An arginine sits in a loop of the large ribosomal subunit protein eL14 from Sulfolobus acidocaldarius, with only a glycine between it and another arginine. This basic loop, a neighbouring strand and the C-terminal tail form the target site for a 63-residue minibinder.

Target sequence: MPAIEIGRICVKTRGREAGKKCVIVDIIDSNFVLVTGPKEINGVKRRRVNILHIEPTDKKVEINKGATDQEVKQAIEQSGLTDFIKEAVKPKIPVI

Starting binder: GEEIEVEDEDDIIAYLIFEELSPYIGEDPELYRLYIDWREGKLPPKEVLPKLIIFYIKYKLQQ

The two are predicted to dock like this:
């Protein structure tokens, strides 16, 4: 199972951005993390989110805690993961 | 700014109600339009929720 950790690429599972990917930039406490797409890459804004509203992927980037959106963008580009971040996962809505 | 935005609770609530209504979204044109307008950001969650609750009552609470 992929870990919830700084630099982990996750999929948002709730809200209007459900299905879009984000990068964990800080772990605030046991319930909340700070994530960013960043907005420039896929429109996902830098936000504090409930850990239950994300799902980790097998991919991560190398960043320091609290990395700025620009630093996250650079890390994504240097890792060759820009297209991965831009590729949305099908949200649960609509469901059969 | 320096302030960190927090997940919009009304947006989370709207998502959860749409999830409960998912069997009906493709079958009710008015509900479908509301879903698209919310998803595309044309209506803020504050405007979506009153309308969405009416559909929740219709499909989940009334016979």
């Amino acid at each position: 199972m992929p870990a919830i950790e700084i630099g982990r690429i996750c999929v948002k599972t709730r809200g209007r951005e459900a299905g879009k990917k984000c990068v964990i930039v800080d772990i605030i406490d046991s319930n909340f993390v700070l994530v960013t797409g960043p907005k420039e890459i896929n429109g996902v804004k830098r936000r504090r989110v409930n850990i239950l509203h994300i799902e980790p992927t097998d991919k991560k980037v190398e960043i320091n805690k609290g990395a700025t959106d620009q630093e996250v963008k650079q890390a994504i580009e240097q890792s060759g993961l820009t297209d991965f971040i831009k590729e949305a996962v099908k949200p649960k809505i609509p469901v059969i | 700014g320096e302030e960190i935005e927090v997940e919009d609770e009304d947006d989370i609530i709207a998502y959860l109600i749409f999830e409960e209504l998912s069997p009906y979204i493709g079958e009710d044109p008015e509900l479908y339009r509301l879903y698209i307008d919310w998803r595309e950001g044309k209506l803020p969650p504050k405007e979506v929720l009153p309308k969405l609750i009416i559909f929740y009552i219709k499909y989940k609470l009334q016979q």

All structures and outcomes here are computed, so experiments might show something different. Each trial edits the working design, the best binder so far, which at first is the starting one.

The first trial makes Tyr15Gln in the binder's first helix. The tyrosine hydrogen-bonds to the backbone of target Thr13 and rests against Arg14, Gly15, Ala18 and Ile93. The predicted interaction loses strength against the working design, and the edit is dropped. No reliable pose emerges, so the new contacts are unknown. Glutamine can form hydrogen bonds, but probably cannot replace a ring that spans the target's loop and tail.

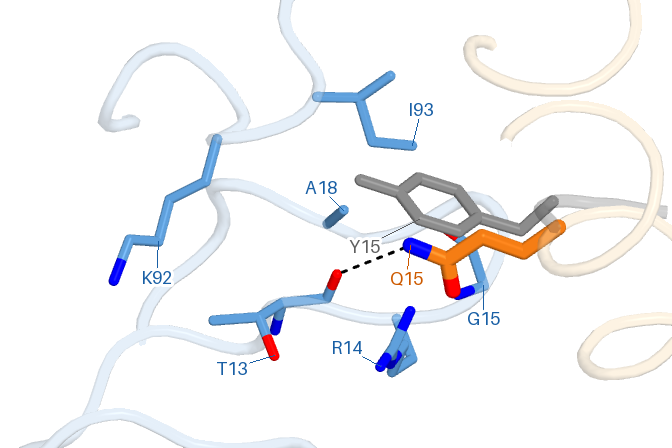
Tyr15Gln, with the old side chain in gray, the new one in orange, and target residues including Thr13, Arg14 and Ile93 in blue. Only one of the repeated predictions is pictured each time, with dashes for its possible hydrogen bonds; only those that persist from model to model count as bonds in the text.

Glu7His changes the binder's N-terminal loop. The glutamate pairs backbone to backbone with target Arg48, touches Val49 and His53, and hydrogen-bonds to His53 and the Asn50 backbone. Following this edit, the binder is predicted to bind more weakly, so Glu7 stays. The variant cannot be placed with confidence. A carboxylate plausibly accepts these hydrogen bonds better than a histidine ring does.

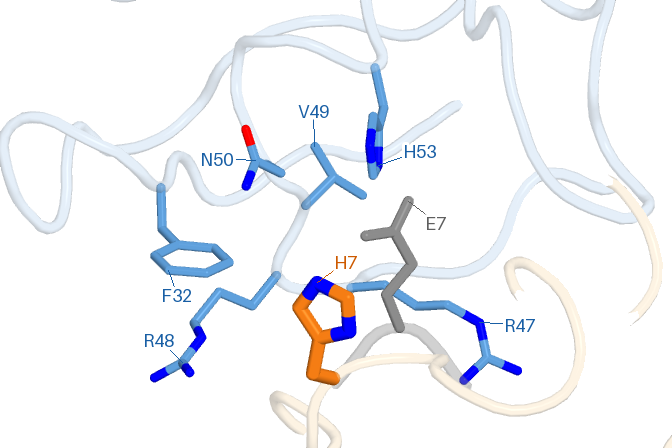
Glu7His beside target Arg48, Val49, Asn50 and His53.

The next trial combines Glu7Ile and Tyr15Met, putting nonpolar side chains where the binder meets target His53 and the Thr13 loop. With both present, its modelled hold loosens, and neither is kept. The pose is uncertain, and either edit could be responsible: isoleucine has no polar group to offer, and methionine lacks both the ring and the hydroxyl of tyrosine.

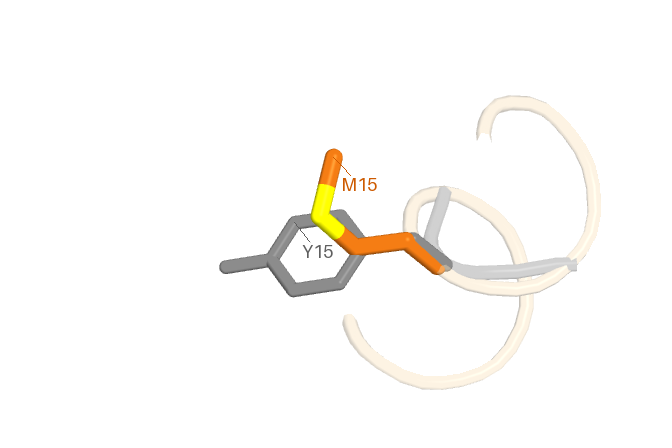
Tyr15Met, with the old binder laid onto the new pose and no target residue near enough to draw.

Ile12Ala and Ser22Met both lie in the first helix, where the isoleucine leans on target Arg14 and His53 and the serine meets Pro94. For this pair, the prediction is looser binding, and the working design stands. There is no dependable pose to inspect. Alanine may leave a gap, or methionine may crowd the target's tail.

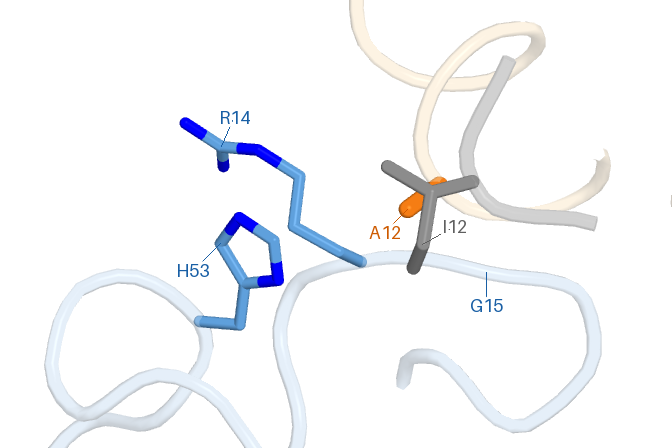
Ile12Ala with target Arg14, Gly15 and His53.

Val6Arg, in the N-terminal loop, comes with Glu19Tyr in the first helix. The valine only grazes target Arg47 and Arg48, while the glutamate lies against Ile93. The sequence containing both is predicted to bind more loosely and is set aside. Its contacts are unresolved. An added positive charge near the target's arginines could be repelled, but this trial cannot separate the edits.

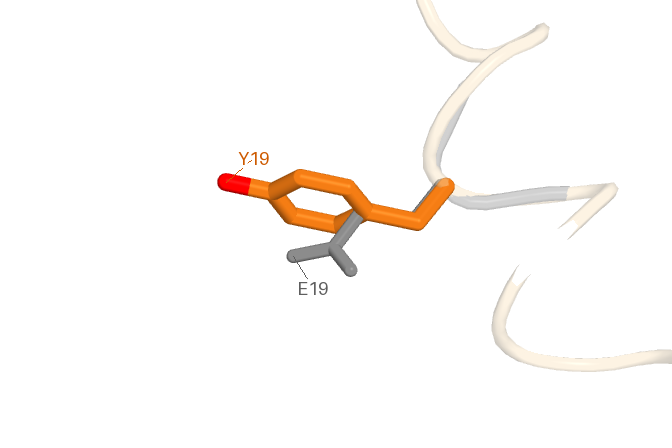
Glu19Tyr, with the old binder overlaid on the new pose and no target residue within drawing range.

Glu9Ala replaces a first-helix residue that has no lasting contact with the target. With alanine in place, the target is predicted to be engaged less well, so Glu9 remains. No clear pose results, and the contacts do not explain the loss. The glutamate might support the helix or add long-range attraction to this basic site.

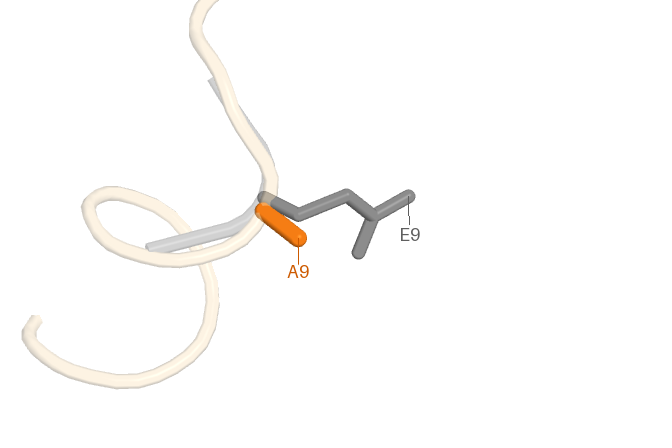
Glu9Ala, with the old binder laid onto the new pose and no target residue close enough to show.

Asp11Gln lengthens and neutralizes a first-helix side chain that sits against target Gly15 and Arg16 and hydrogen-bonds to the Arg16 backbone. The computed interaction is weaker than the working design's, and the edit is discarded. The variant's placement is uncertain, but a short, charged hydrogen-bond acceptor seems well suited to this loop.

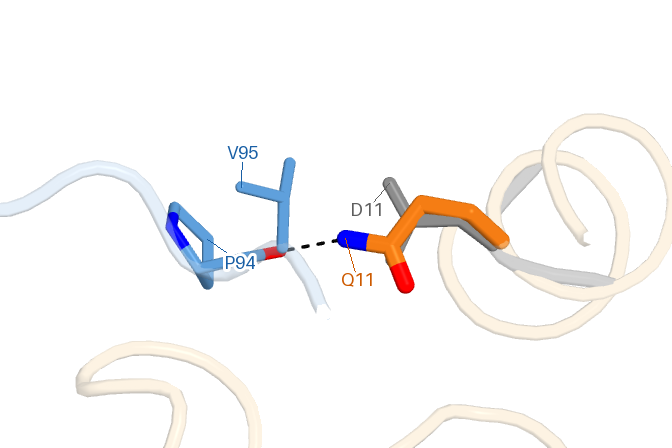
Asp11Gln, with the old binder overlaid on the new pose and target Pro94 and Val95 drawn.

Tyr15Trp puts a larger aromatic group where the binder's tyrosine lies between target Arg14 and Ile93. After this edit, predicted binding is probably weaker, and tyrosine is retained. No trustworthy pose shows what the indole does. Taken with the glutamine and methionine variants, the result suggests that the position suits the particular shape of tyrosine, and perhaps its hydroxyl.

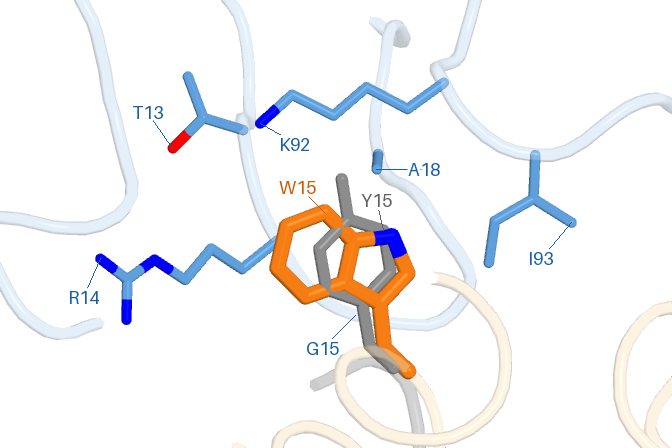
Tyr15Trp among target Thr13, Arg14, Gly15, Ala18, Lys92 and Ile93.

Glu5Gln and Gly41Gln alter separate binder loops. The glutamate forms a salt bridge with target Arg47 and pairs with the Arg48 backbone, while the glycine just brushes Arg16. With both edits present, the predicted hold stays about the same, and the working design is unchanged. Gln5 keeps the backbone pairing but loses the salt bridge, and binder Glu7 stops resting on target His53. Meanwhile, binder Gln41 and Pro45 settle against target Arg16, and binder Ile4 touches target Arg48 and hydrogen-bonds to it through its own backbone. The gains and losses may simply cancel.

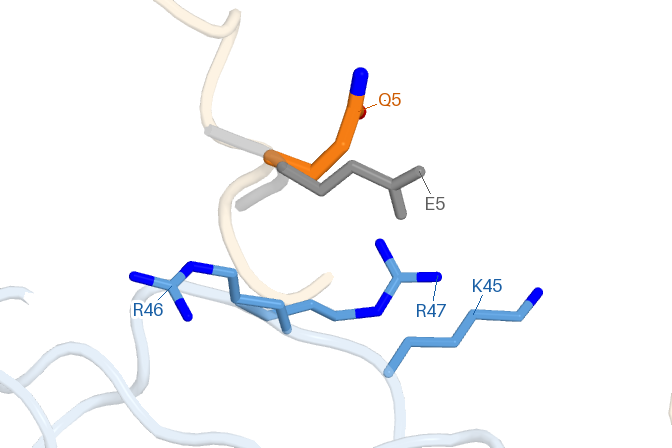
Glu5Gln near target Lys45, Arg46 and Arg47.

Ile12Glu places an acid where the binder's isoleucine contacts target Arg14 and His53. Here the prediction is looser binding, so Ile12 stays. The new contacts cannot be read reliably. A nearby arginine does not guarantee a useful salt bridge: this position probably needs nonpolar bulk, which would also fit the earlier alanine variant.

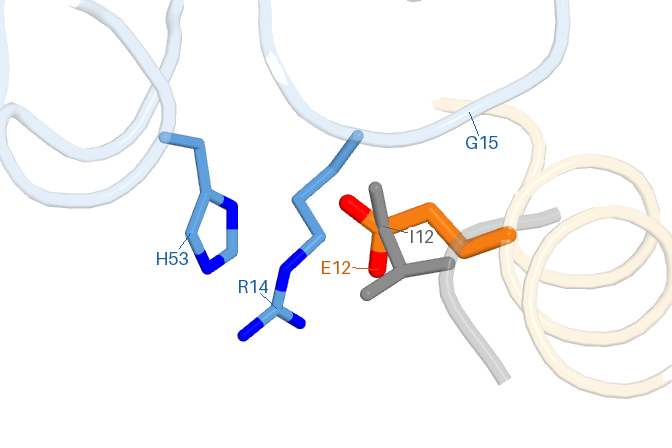
Ile12Glu beside target Arg14, Gly15 and His53.

Asp11Leu and Gly41Lys change binder residues around target Arg16, whose backbone the aspartate hydrogen-bonds to and which the glycine scarcely reaches. The sequence carrying them is expected to bind more loosely and is not kept. It has no well-defined pose. Leucine cannot make the aspartate's hydrogen bond, and lysine brings like charge toward the arginine, so either may contribute.

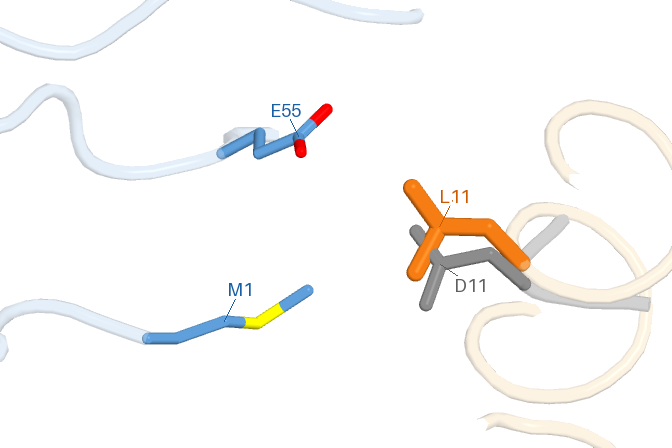
Asp11Leu, with the old binder laid onto the new pose and target Met1 and Glu55 drawn.

Trp38Tyr, in the second helix, is paired with Pro45Ser in the third. The tryptophan lies against target Gly15 and Arg16, and the proline makes no consistent contact. With these edits in place, the target is predicted to be engaged better, and the variant becomes the working design. Tyr38 still touches target Arg16, but now hydrogen-bonds to that residue's backbone and also bonds to it through its own backbone. Binder Ser45 adds a hydrogen bond to the same arginine, and binder Arg39 comes to rest against it. Supplying polar partners for Arg16 likely explains the gain, although neither edit can be credited alone.

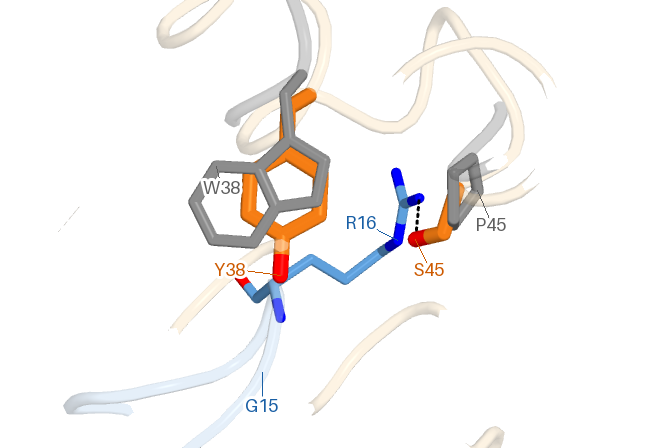
Trp38Tyr and Pro45Ser with target Gly15 and Arg16.

On this new background, Gly41Asp changes the loop between the second and third helices, where the glycine makes only glancing contact with target Arg16. Following the edit, the binder is predicted to bind far more strongly, and Asp41 is carried forward. It forms a salt bridge with Arg16. Binder Tyr38 gives up the bond from its own backbone, and binder Glu19 eases away from target Ile93, but the new charge pair apparently outweighs these losses. A preference for negative charge also fits the earlier glutamine and lysine variants, though both carried another edit and lacked Tyr38 and Ser45.

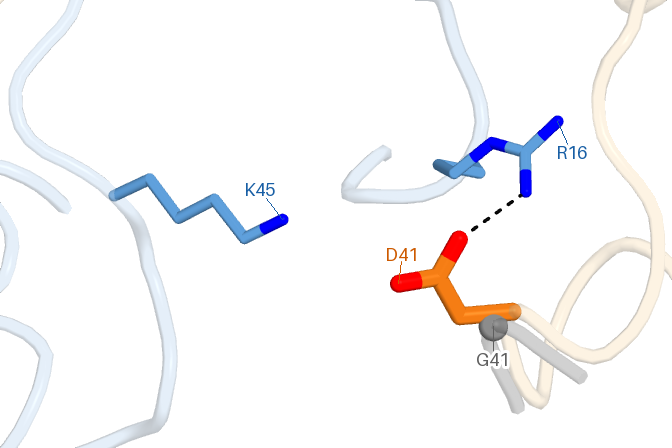
Gly41Asp with target Arg16 and Lys45.

Leu16Asp and Glu19Tyr return to the binder's first helix. The leucine rests on target Arg14, and the glutamate now only skims Lys92 and Ile93. With both present, the modelled hold tightens slightly, and both join the working design. Binder Asp16 forms a salt bridge with target Arg14, while Tyr19 lies against target Lys92 and Ile93. Charge pairing, added packing or both could account for the small gain. Glu19Tyr also appeared in the unfavorable pair with Val6Arg, so its partner edit or the background probably matters.

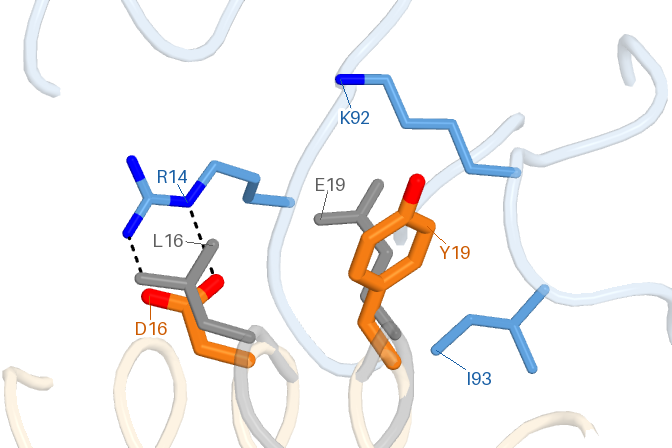
Glu19Tyr and Leu16Asp with target Arg14, Lys92 and Ile93.

That variant is the best design overall. It carries Leu16Asp, Glu19Tyr, Trp38Tyr, Gly41Asp and Pro45Ser, and is predicted to bind far better than the start, with a confidently modelled interface.

Final binder: GEEIEVEDEDDIIAYDIFYELSPYIGEDPELYRLYIDYREDKLPSKEVLPKLIIFYIKYKLQQ

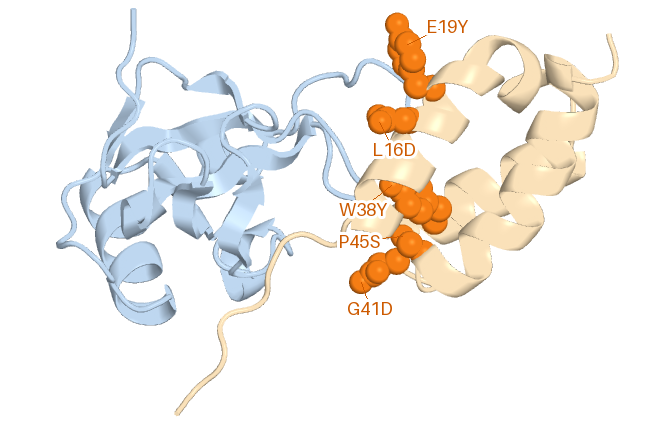
The whole final complex, with the target in pale blue, the binder in pale orange, and side chains that differ from the start as orange spheres.

The predictions favor, above all, a binder that surrounds target Arg16 with acids and hydrogen-bonding groups. In the final model, binder Asp11 and Asp41 form salt bridges to it, with Asp41 also reaching target Lys45, while binder Tyr38, Arg39, Ser45 and the Leu43 backbone supply hydrogen bonds. Along the binder's first helix, the preference is for nonpolar bulk at position 12 and tyrosine at 15, with a slight joint benefit from aspartate at 16 and tyrosine at 19. Against the target's strand, the modelled binder pairs its backbone with Arg48 and does best with glutamate at position 7, facing target Asn50 and His53.

The predictions argue against removing the binder's acids at positions 7, 9 and 11, replacing Tyr15, or charging Ile12. More tentatively, since the evidence comes from paired edits, they discourage shrinking Ile12 or adding positive charge near the target's arginines. They favor keeping the central packing intact and placing short acids and hydroxyl groups where the target's basic loop can reach them.